The target is a DUF2147 domain-containing protein from Burkholderiaceae.

Target sequence: MKVWQKLGLIAAGLTVSAVAMADPTGTWRTIDDKTGQAKSLVRITNEGGKYVGRIADVLNGPNVCDVCEGEFHGKNLIGQTILWGVTSEGDNEYGGGRIQDPKNGNTYSVNLKDNGSSMVVRGYKGISALGRNQTWQRVR

Starting minibinder: EPSPLSKEHMKELMEILKEVSDNPDATLEDVLAAVREFIEKNKDELSPEAVAWVYGQVELNPELYDN

The predicted pose of the binder on its target:
């Protein structure tokens, strides 16, 4: 890689540092915290100051989930909203919203800690210390 | 989230439980063991209502420890 390519990026990318802000928008690969297996892609967008996440792809099974319980049984998971109502709580932390597990239909309070290339997603009921973490990996 | 625990007891409980829950291999039994230890250590200062409240919080999340 020659130096002139780096200089070209600098000239074109004055706002690169703004993209480096810890912001949950983008596409995330969700990871099973026990097996390390990728499960899905989730697209997070900022909709009027609230973050919303929708399933963009299913990586560990078919898009139509016959094994899901509850409202997603027999439904195409692509496009379904599983994260909503999340707002910034300062620094790289986000909360106040909900996350839904499509396999069992359960909905939890959610906290996000966005570390840039990864994000810790904690779902809980009651006190957050009894919640569980998932690590999502930023794809784009 | 109203709690019958003092600020000091709540802080201690939160720290103990977060350490357990941050472990992806932790089971519900690991959580219950941590709760029992917290209660035994502080039993002279905890009302029966506080003890019941702590166990009630664990009961809200059992499916999160289904593995």
């Amino acid at each position: 890689m020659k130096v002139w390519q780096k200089l070209g990026l600098i000239a074109a990318g004055l706002t690169v540092s703004a993209v480096a802000m810890a912001d949950p928008t983008g596409t995330w690969r969700t990871i099973d915290d026990k097996t390390g297996q990728a499960k899905s892609l989730v697209r997070i967008t900022n909709e009027g100051g609230k973050y919303v996440g929708r399933i963009a792809d299913v990586l560990n099974g078919p898009n139509v989930c016959d094994v899901c319980e509850g409202e997603f049984h027999g439904k195409n998971l692509i496009g379904q909203t599983i994260l909503w109502g999340v707002t910034s709580e300062g620094d790289n932390e986000y909360g106040g919203g909900r996350i839904q597990d499509p396999k069992n239909g359960n909905t939890y309070s959610v906290n996000l800690k966005d570390n840039g290339s990864s994000m810790v997603v904690r779902g809980y009921k009651g006190i957050s210390a009894l919640g569980r973490n998932q690590t999502w990996q930023r794809v784009r | 989230e109203p709690s019958p625990l003092s600020k000091e007891h709540m802080k201690e409980l939160m720290e103990i439980l977060k350490e357990v829950s941050d472990n992806p291999d932790a089971t519900l039994e690991d959580v219950l063991a941590a709760v029992r230890e917290f209660i035994e250590k502080n039993k002279d200062e905890l009302s029966p209502e506080a003890v019941a409240w702590v166990y009630g919080q664990v009961e809200l999340n059992p499916e999160l420890y289904d593995n």

Every structure and binding outcome here comes from prediction, not measurement.

## Round 1: Lys18, Leu64 and Asp66

The binder gets phenylalanine in place of both Lys18 and Leu64, and proline in place of Asp66. Lys18, on helix 1, sits near the target's similarly charged Arg122. Leu64, on helix 3, rests against the target's Tyr108, Gly131 and Arg132, while Asp66 makes no lasting contact.

This variant is predicted to engage the target about as tightly as the starting design, which remains the running best. Phe18 meets the target's Arg122, Ser128 and Ala129, and Phe64 adds Gly123, but binder Ser21 loses a backbone hydrogen bond. Gains and losses may cancel.

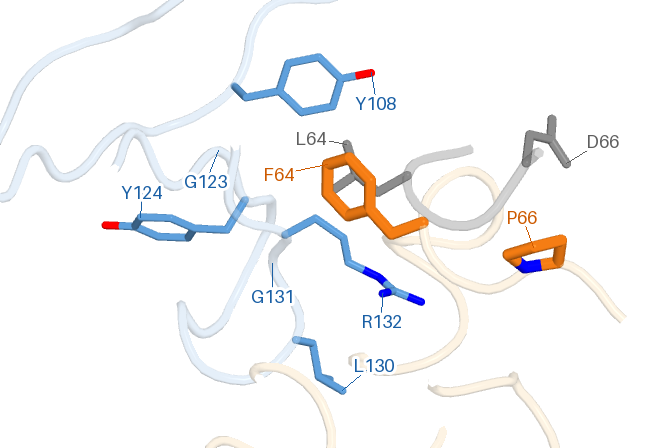
Phenylalanine at 64 and proline at 66 (orange, old side chains gray), with target Tyr108, Gly123 and Arg132 in blue. Each close-up shows one of several predicted models, with close polar atoms joined by dashes; some don't hold up in repeat predictions, and the text doesn't count them.

## Round 2: Glu63

Glycine goes in place of Glu63, a helix 3 residue that hydrogen-bonds to the target's Tyr108 and forms a salt bridge with its Lys125.

The substitution compromises predicted affinity. Gly63 only grazes Tyr108, so the missing polar interactions are a likely cause, and glycine may also loosen the helix.

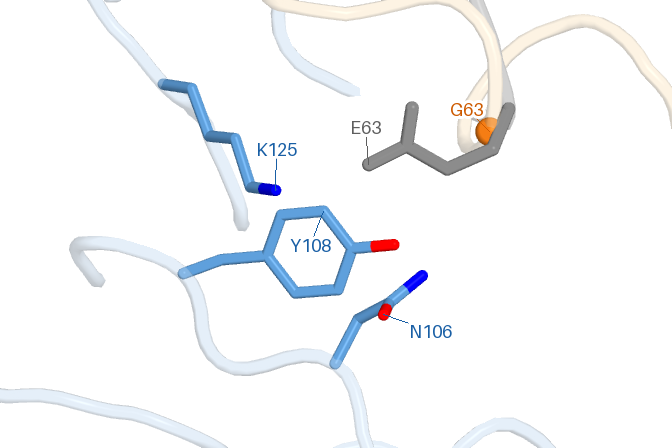
Glycine in place of Glu63, with target Asn106, Tyr108 and Lys125.

## Round 3: Gln57, Glu63 and Tyr65

Helix 3 takes isoleucine in place of Gln57, lysine in place of Glu63 and leucine in place of Tyr65. Gln57 and Tyr65 hydrogen-bond to the target backbone at Ile127 and Leu130 respectively, and Glu63 supplies its salt bridge.

Modelled with the target, this variant is seemingly a far weaker binder. It has no reliable placement, plausibly because it removes those hydrogen bonds and puts a positive charge beside the target's Lys125.

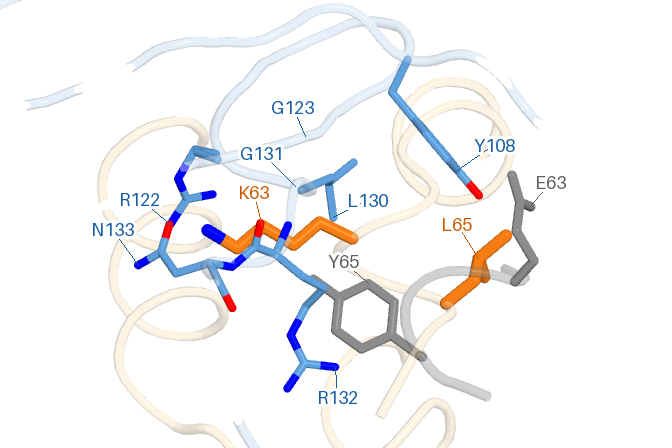
Lysine at 63 and leucine at 65, overlaid on the earlier pose, with target Tyr108, Leu130 and Arg132.

## Round 4: Glu15, Gln57 and Asn67

Next come alanine in place of Glu15, phenylalanine in place of Gln57 and glutamine in place of Asn67. Glu15 has no regular partner on the target, Gln57 holds the target's Ile127, and the terminal Asn67 touches its Lys34.

The variant is predicted to be a much weaker binder than the running best, and its position is uncertain. Phenylalanine cannot make Gln57's hydrogen bond, which makes it a suspect, though the substitutions are not tested separately.

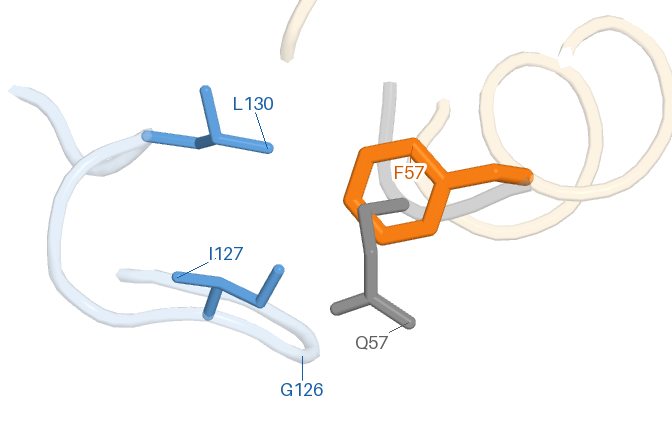
Phenylalanine in place of Gln57, with target Gly126, Ile127 and Leu130.

## Round 5: Leu17, Pro24 and Trp53

This round puts glutamine in place of Leu17, glutamate in place of Pro24 and tyrosine in place of Trp53. On the target, Leu17 covers Ala129 and Leu130, Pro24 meets Asp33 and Arg132, and Trp53 leans on Ile127.

The modelled complex holds together far less tightly than with the running best. No clear arrangement emerges, but reduced hydrophobic cover and an acid near the target's Asp33 could both contribute.

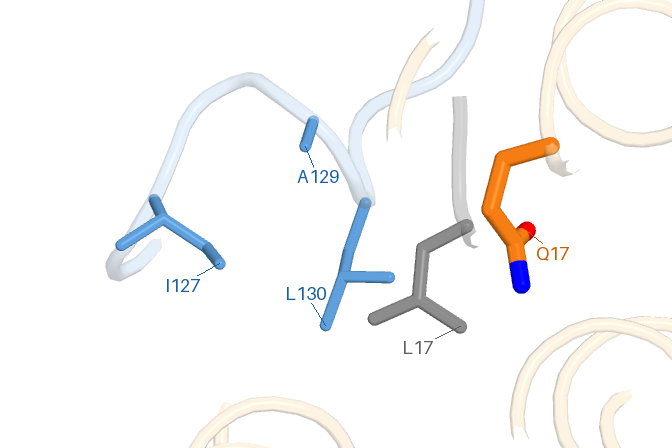
Glutamine in place of Leu17, with target Ile127, Ala129 and Leu130.

## Round 6: Ala26, Leu60 and Glu63

Glycine goes in place of Ala26, alanine in place of Leu60 and tyrosine in place of Glu63. Ala26, in a loop, brushes the target's Arg132, while Leu60 and Glu63 both contact its Lys125.

Edited this way, the binder is expected to bind much less strongly. Its contacts cannot be read with confidence, though Lys125 presumably loses both nonpolar packing and its charge partner.

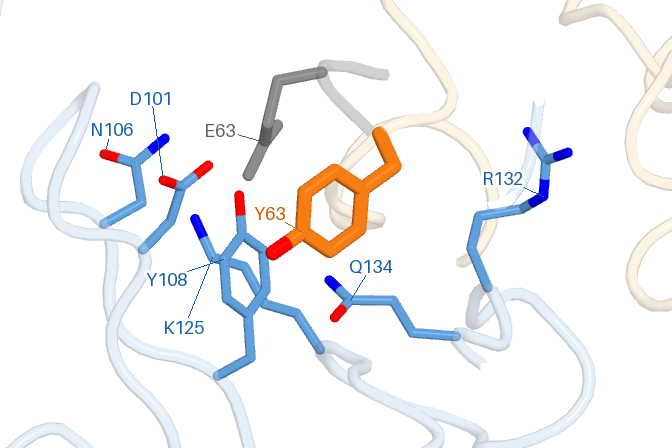
Tyrosine in place of Glu63, overlaid on the earlier pose, with target Tyr108 and Lys125.

## Round 7: Ser21

Helix 1 gets threonine in place of Ser21, which hydrogen-bonds to the target's Arg122, Ala129, Gly131 and Arg132.

The binder bearing threonine is predicted to engage the target more tightly, and becomes the running best. Thr21 keeps the bonds to Arg122 and the Ala129 backbone, gives up the others, and touches the target's Leu130. Its branched side chain may hold the hydroxyl more steadily.

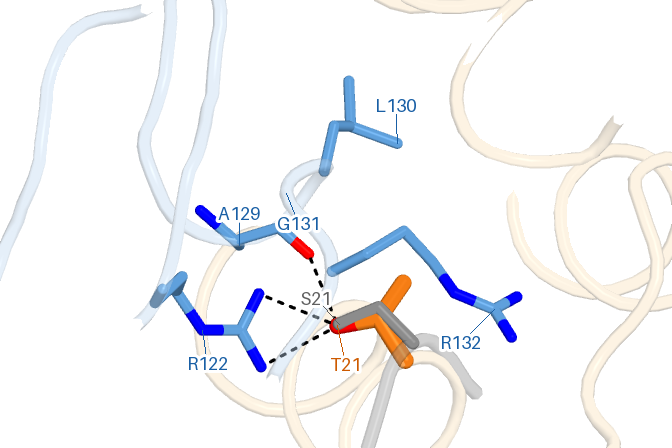
Threonine in place of Ser21, with target Arg122, Ala129 and Leu130.

## Round 8: Leu17, Ala26 and Val58

With Thr21 carried forward, phenylalanine goes in place of Leu17, isoleucine in place of Ala26 and tryptophan in place of Val58. Leu17 and Val58 both press on the target's Leu130, and Ala26's backbone now bonds to its Arg132.

These substitutions severely compromise predicted affinity, leaving no dependable pose. The larger rings may overcrowd the space around Leu130.

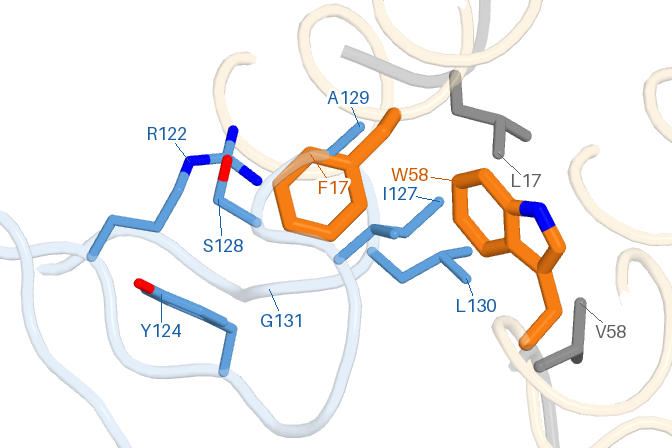
Phenylalanine at 17 and tryptophan at 58, overlaid on the earlier pose, with target Ile127, Ala129 and Leu130.

## Round 9: Leu64

Phenylalanine in place of Leu64 now appears alone. The leucine lies against the target's Tyr108, Gly131 and Arg132.

In the modelled complex, this variant seems a weaker binder than the running best. Phe64 keeps those neighbours, reaches the target's Gly123 and Tyr124, and adds a backbone hydrogen bond to Arg132, so the contacts do not explain the decline.

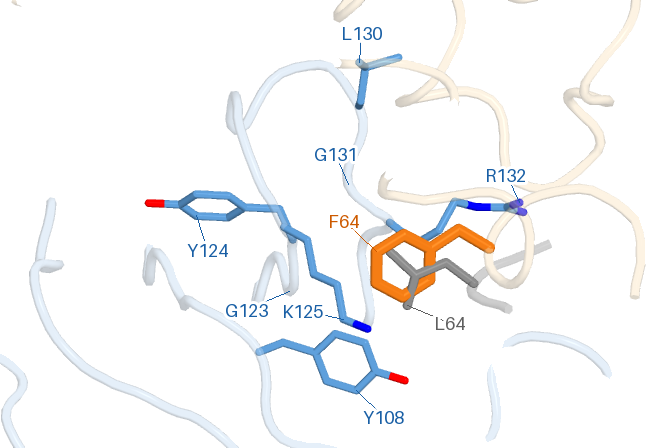
Phenylalanine in place of Leu64, with target Tyr108, Gly123, Tyr124 and Arg132.

## Round 10: Thr21, Val58 and Asp66

The binder takes phenylalanine in place of Thr21, methionine in place of Val58 and glutamate in place of Asp66. On the target, Thr21 bonds to Arg122 and Ala129, Val58 touches Leu130, and Asp66's backbone bonds to Lys34.

This variant is computed to be a far weaker binder than the running best, with no settled position. One possible cause is a bulky ring where a small hydroxyl group fitted.

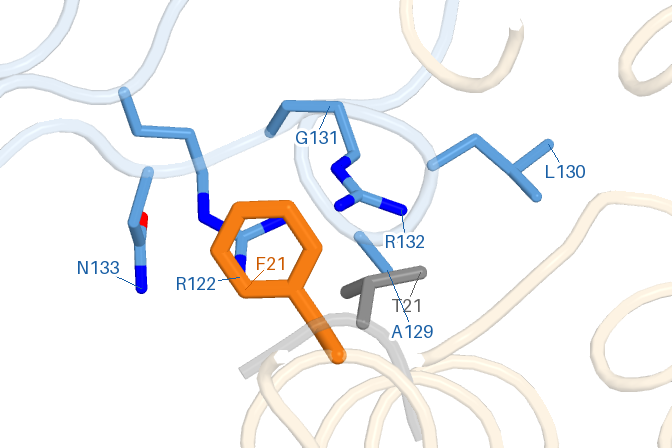
Phenylalanine in place of Thr21, overlaid on the earlier pose, with target Arg122, Ala129 and Leu130.

## Round 11: Gln57

Methionine goes in place of Gln57, which lies against the target's Ile127 and hydrogen-bonds to its backbone.

The resulting complex is predicted to be less tight than that of the running best. Met57 touches the target's Gly126 instead. Since the side chains are similar in length, glutamine's amide is probably what matters.

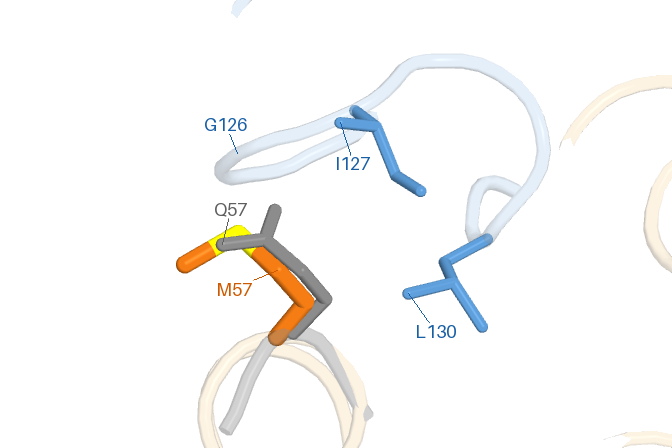
Methionine in place of Gln57, with target Gly126, Ile127 and Leu130.

## Round 12: Ser3, Lys18 and Glu19

This round brings proline in place of Ser3, phenylalanine in place of Lys18 and alanine in place of Glu19. Lys18 sits near the target's Arg122, and the others make no persistent contact.

With these substitutions, the binder is expected to bind more strongly, and all three enter the running best. Phe18 lies across the target's Arg122, Ser128 and Ala129, while Pro3 and Ala19 stay off the interface. Binder Asn67 gains contact with target Lys34, and Thr21 loses its contact with target Leu130. Trading charge repulsion for aromatic packing is a plausible reason, though Phe18 is never tested alone. In round 1, Phe64 may have masked such a benefit.

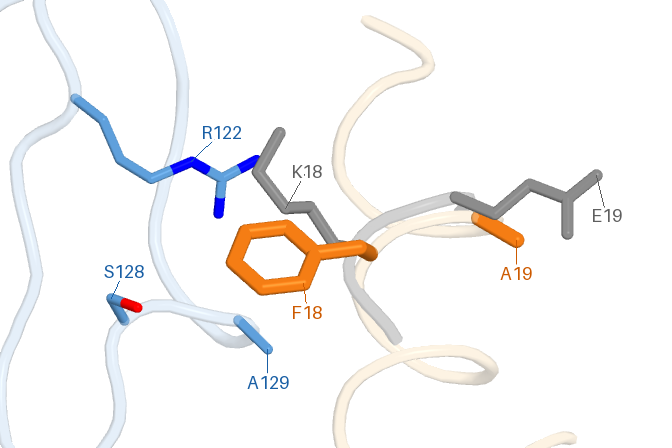
Phenylalanine at 18 and alanine at 19, with target Arg122, Ser128 and Ala129.

## Round 13: Phe18, Gln57 and Glu63

Serine goes in place of Phe18, leucine in place of Gln57 and tyrosine in place of Glu63. The outgoing residues' target partners include Arg122, Ile127 and Lys125 respectively.

Modelled with the target, the variant appears to be a much weaker binder. The pose shifts, and Ser18 scarcely reaches the target. Leu57 and Tyr63 both find surfaces to rest on, but this apparently cannot replace the lost hydrogen bonds, salt bridge and Phe18 ring.

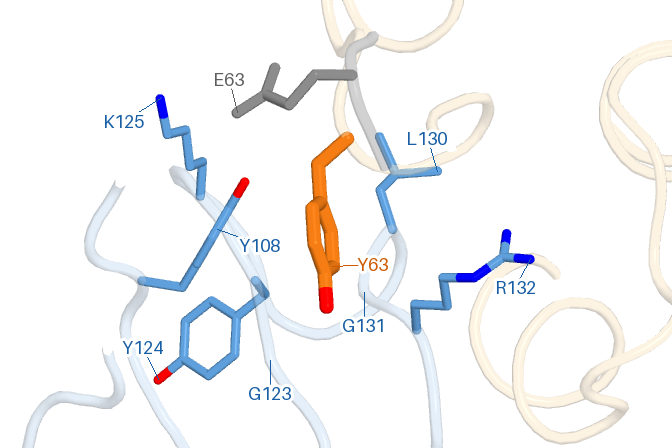
Tyrosine in place of Glu63, with target Tyr108, Tyr124, Lys125 and Arg132.

## Round 14: Leu13, Asn23 and Tyr65

Here valine goes in place of Leu13, glutamate in place of Asn23 and phenylalanine in place of Tyr65. Leu13 and Asn23 only skim the target, whereas Tyr65 hydrogen-bonds to its Leu130 backbone.

The variant is a weaker predicted binder than the running best. Phe65 contacts the target's Leu130 and Arg132 but lacks the hydroxyl for that bond, a likely cost, although the other substitutions may contribute.

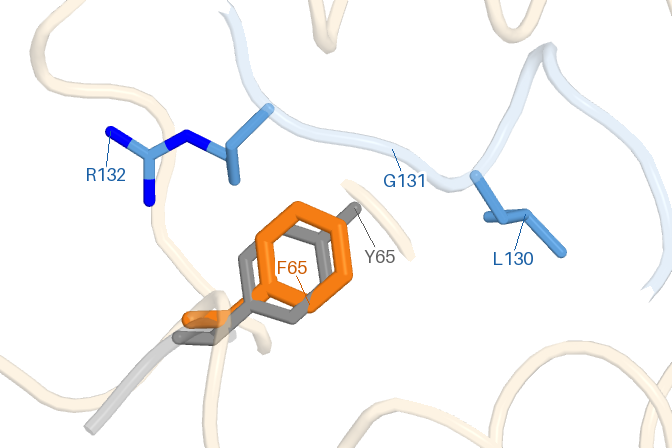
Phenylalanine in place of Tyr65, with target Leu130, Gly131 and Arg132.

## Round 15: Leu60, Asn61 and Tyr65

Helix 3 receives isoleucine in place of Leu60, glycine in place of Asn61 and lysine in place of Tyr65. Leu60 touches the target's Lys125, while Asn61 and Tyr65 bond to its backbone at Lys125 and Leu130 respectively.

The complex is predicted to be far looser than that of the running best, and its geometry is unresolved. Those bonds are probably lost, and Lys65 may repel the target's Arg132.

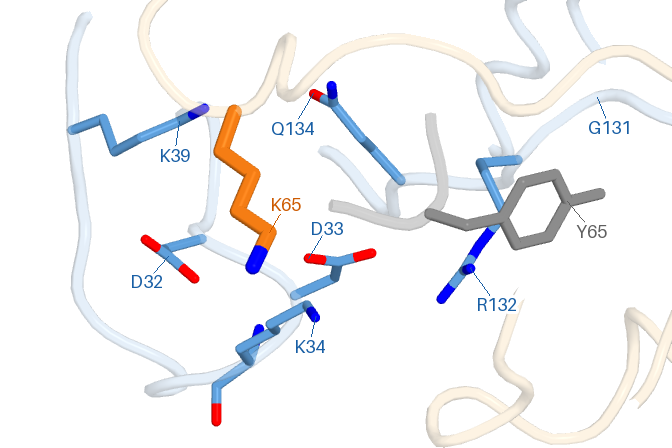
Lysine in place of Tyr65, overlaid on the earlier pose, with target Asp33, Lys34 and Arg132.

## Round 16: Leu64

Glutamate goes in place of Leu64, which nestles among the target's Tyr108, Gly131 and Arg132.

The binder bearing glutamate is predicted to engage the target far less tightly than the running best does, and cannot be placed reliably. Despite the nearby arginine, burying a charge here is probably too costly.

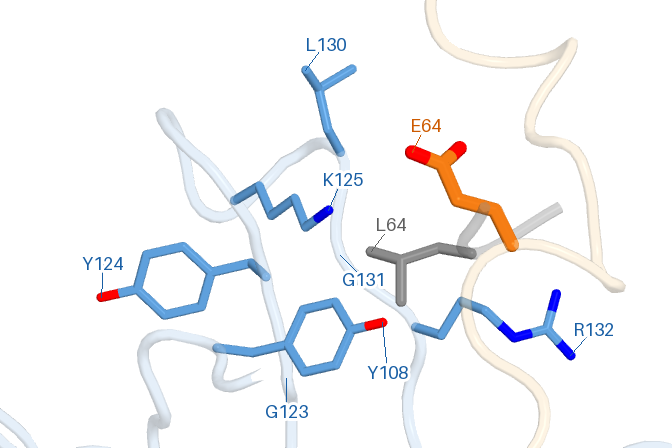
Glutamate in place of Leu64, with target Tyr108, Gly131 and Arg132.

## Round 17: Thr21

Serine returns in place of Thr21, which bonds to the target's Arg122 and Ala129.

The substitution lowers predicted affinity, so threonine stays. Ser21 makes the same hydrogen bonds, and binder Asn67 loses touch with target Lys34. The local contacts do not explain the difference, but it agrees with round 7.

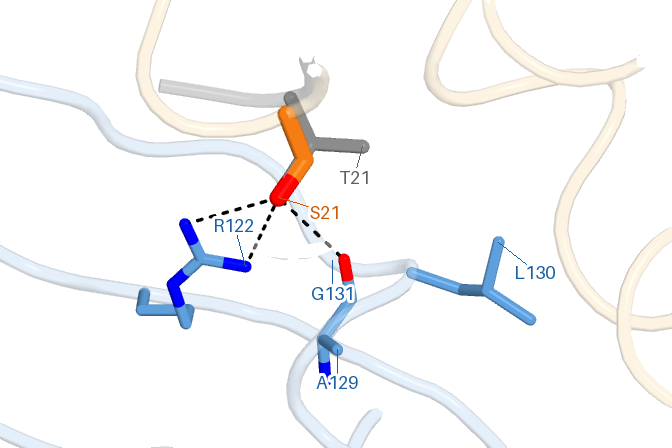
Serine in place of Thr21, with target Arg122, Ala129 and Leu130.

## What this target wants

The overall best is the round 12 design, carrying Pro3, Phe18, Ala19 and Thr21. It is predicted to bind far better than the start, with a confidently modelled interface.

Final sequence: EPPPLSKEHMKELMEILFAVTDNPDATLEDVLAAVREFIEKNKDELSPEAVAWVYGQVELNPELYDN

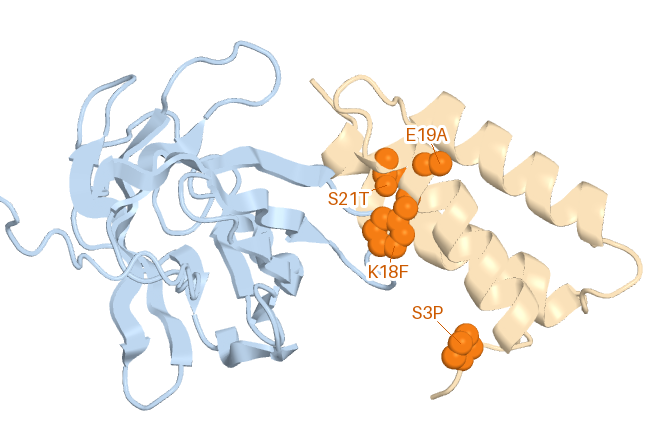
The final complex, with the target pale blue, the binder pale orange and the side chains that differ from the start as orange spheres.

The predictions favor a binder whose helices 1 and 3 grip the target's loop from Lys125 to Gly131. Binder Met14, Leu17, Trp53 and Val58 give hydrophobic cover to the target's Ile127, Ala129 and Leu130. Binder Thr21, Gln57, Asn61 and Tyr65 offer hydroxyls and amides to the loop's backbone, with threonine preferred over serine at 21 and glutamine over methionine at 57.

Around that loop, the favored design pairs binder Asp22 and Glu63 with the target's Arg122 and Lys125. It keeps leucine at 64, where phenylalanine and glutamate both fare worse, and probably benefits from phenylalanine at 18.

The predictions argue against trading hydrogen bonds for extra packing or putting an acid at 64. More tentatively, since these changes only come in combination, they disfavor bulky rings at 17, 21 and 58 and positive charges facing the target's lysines and arginines.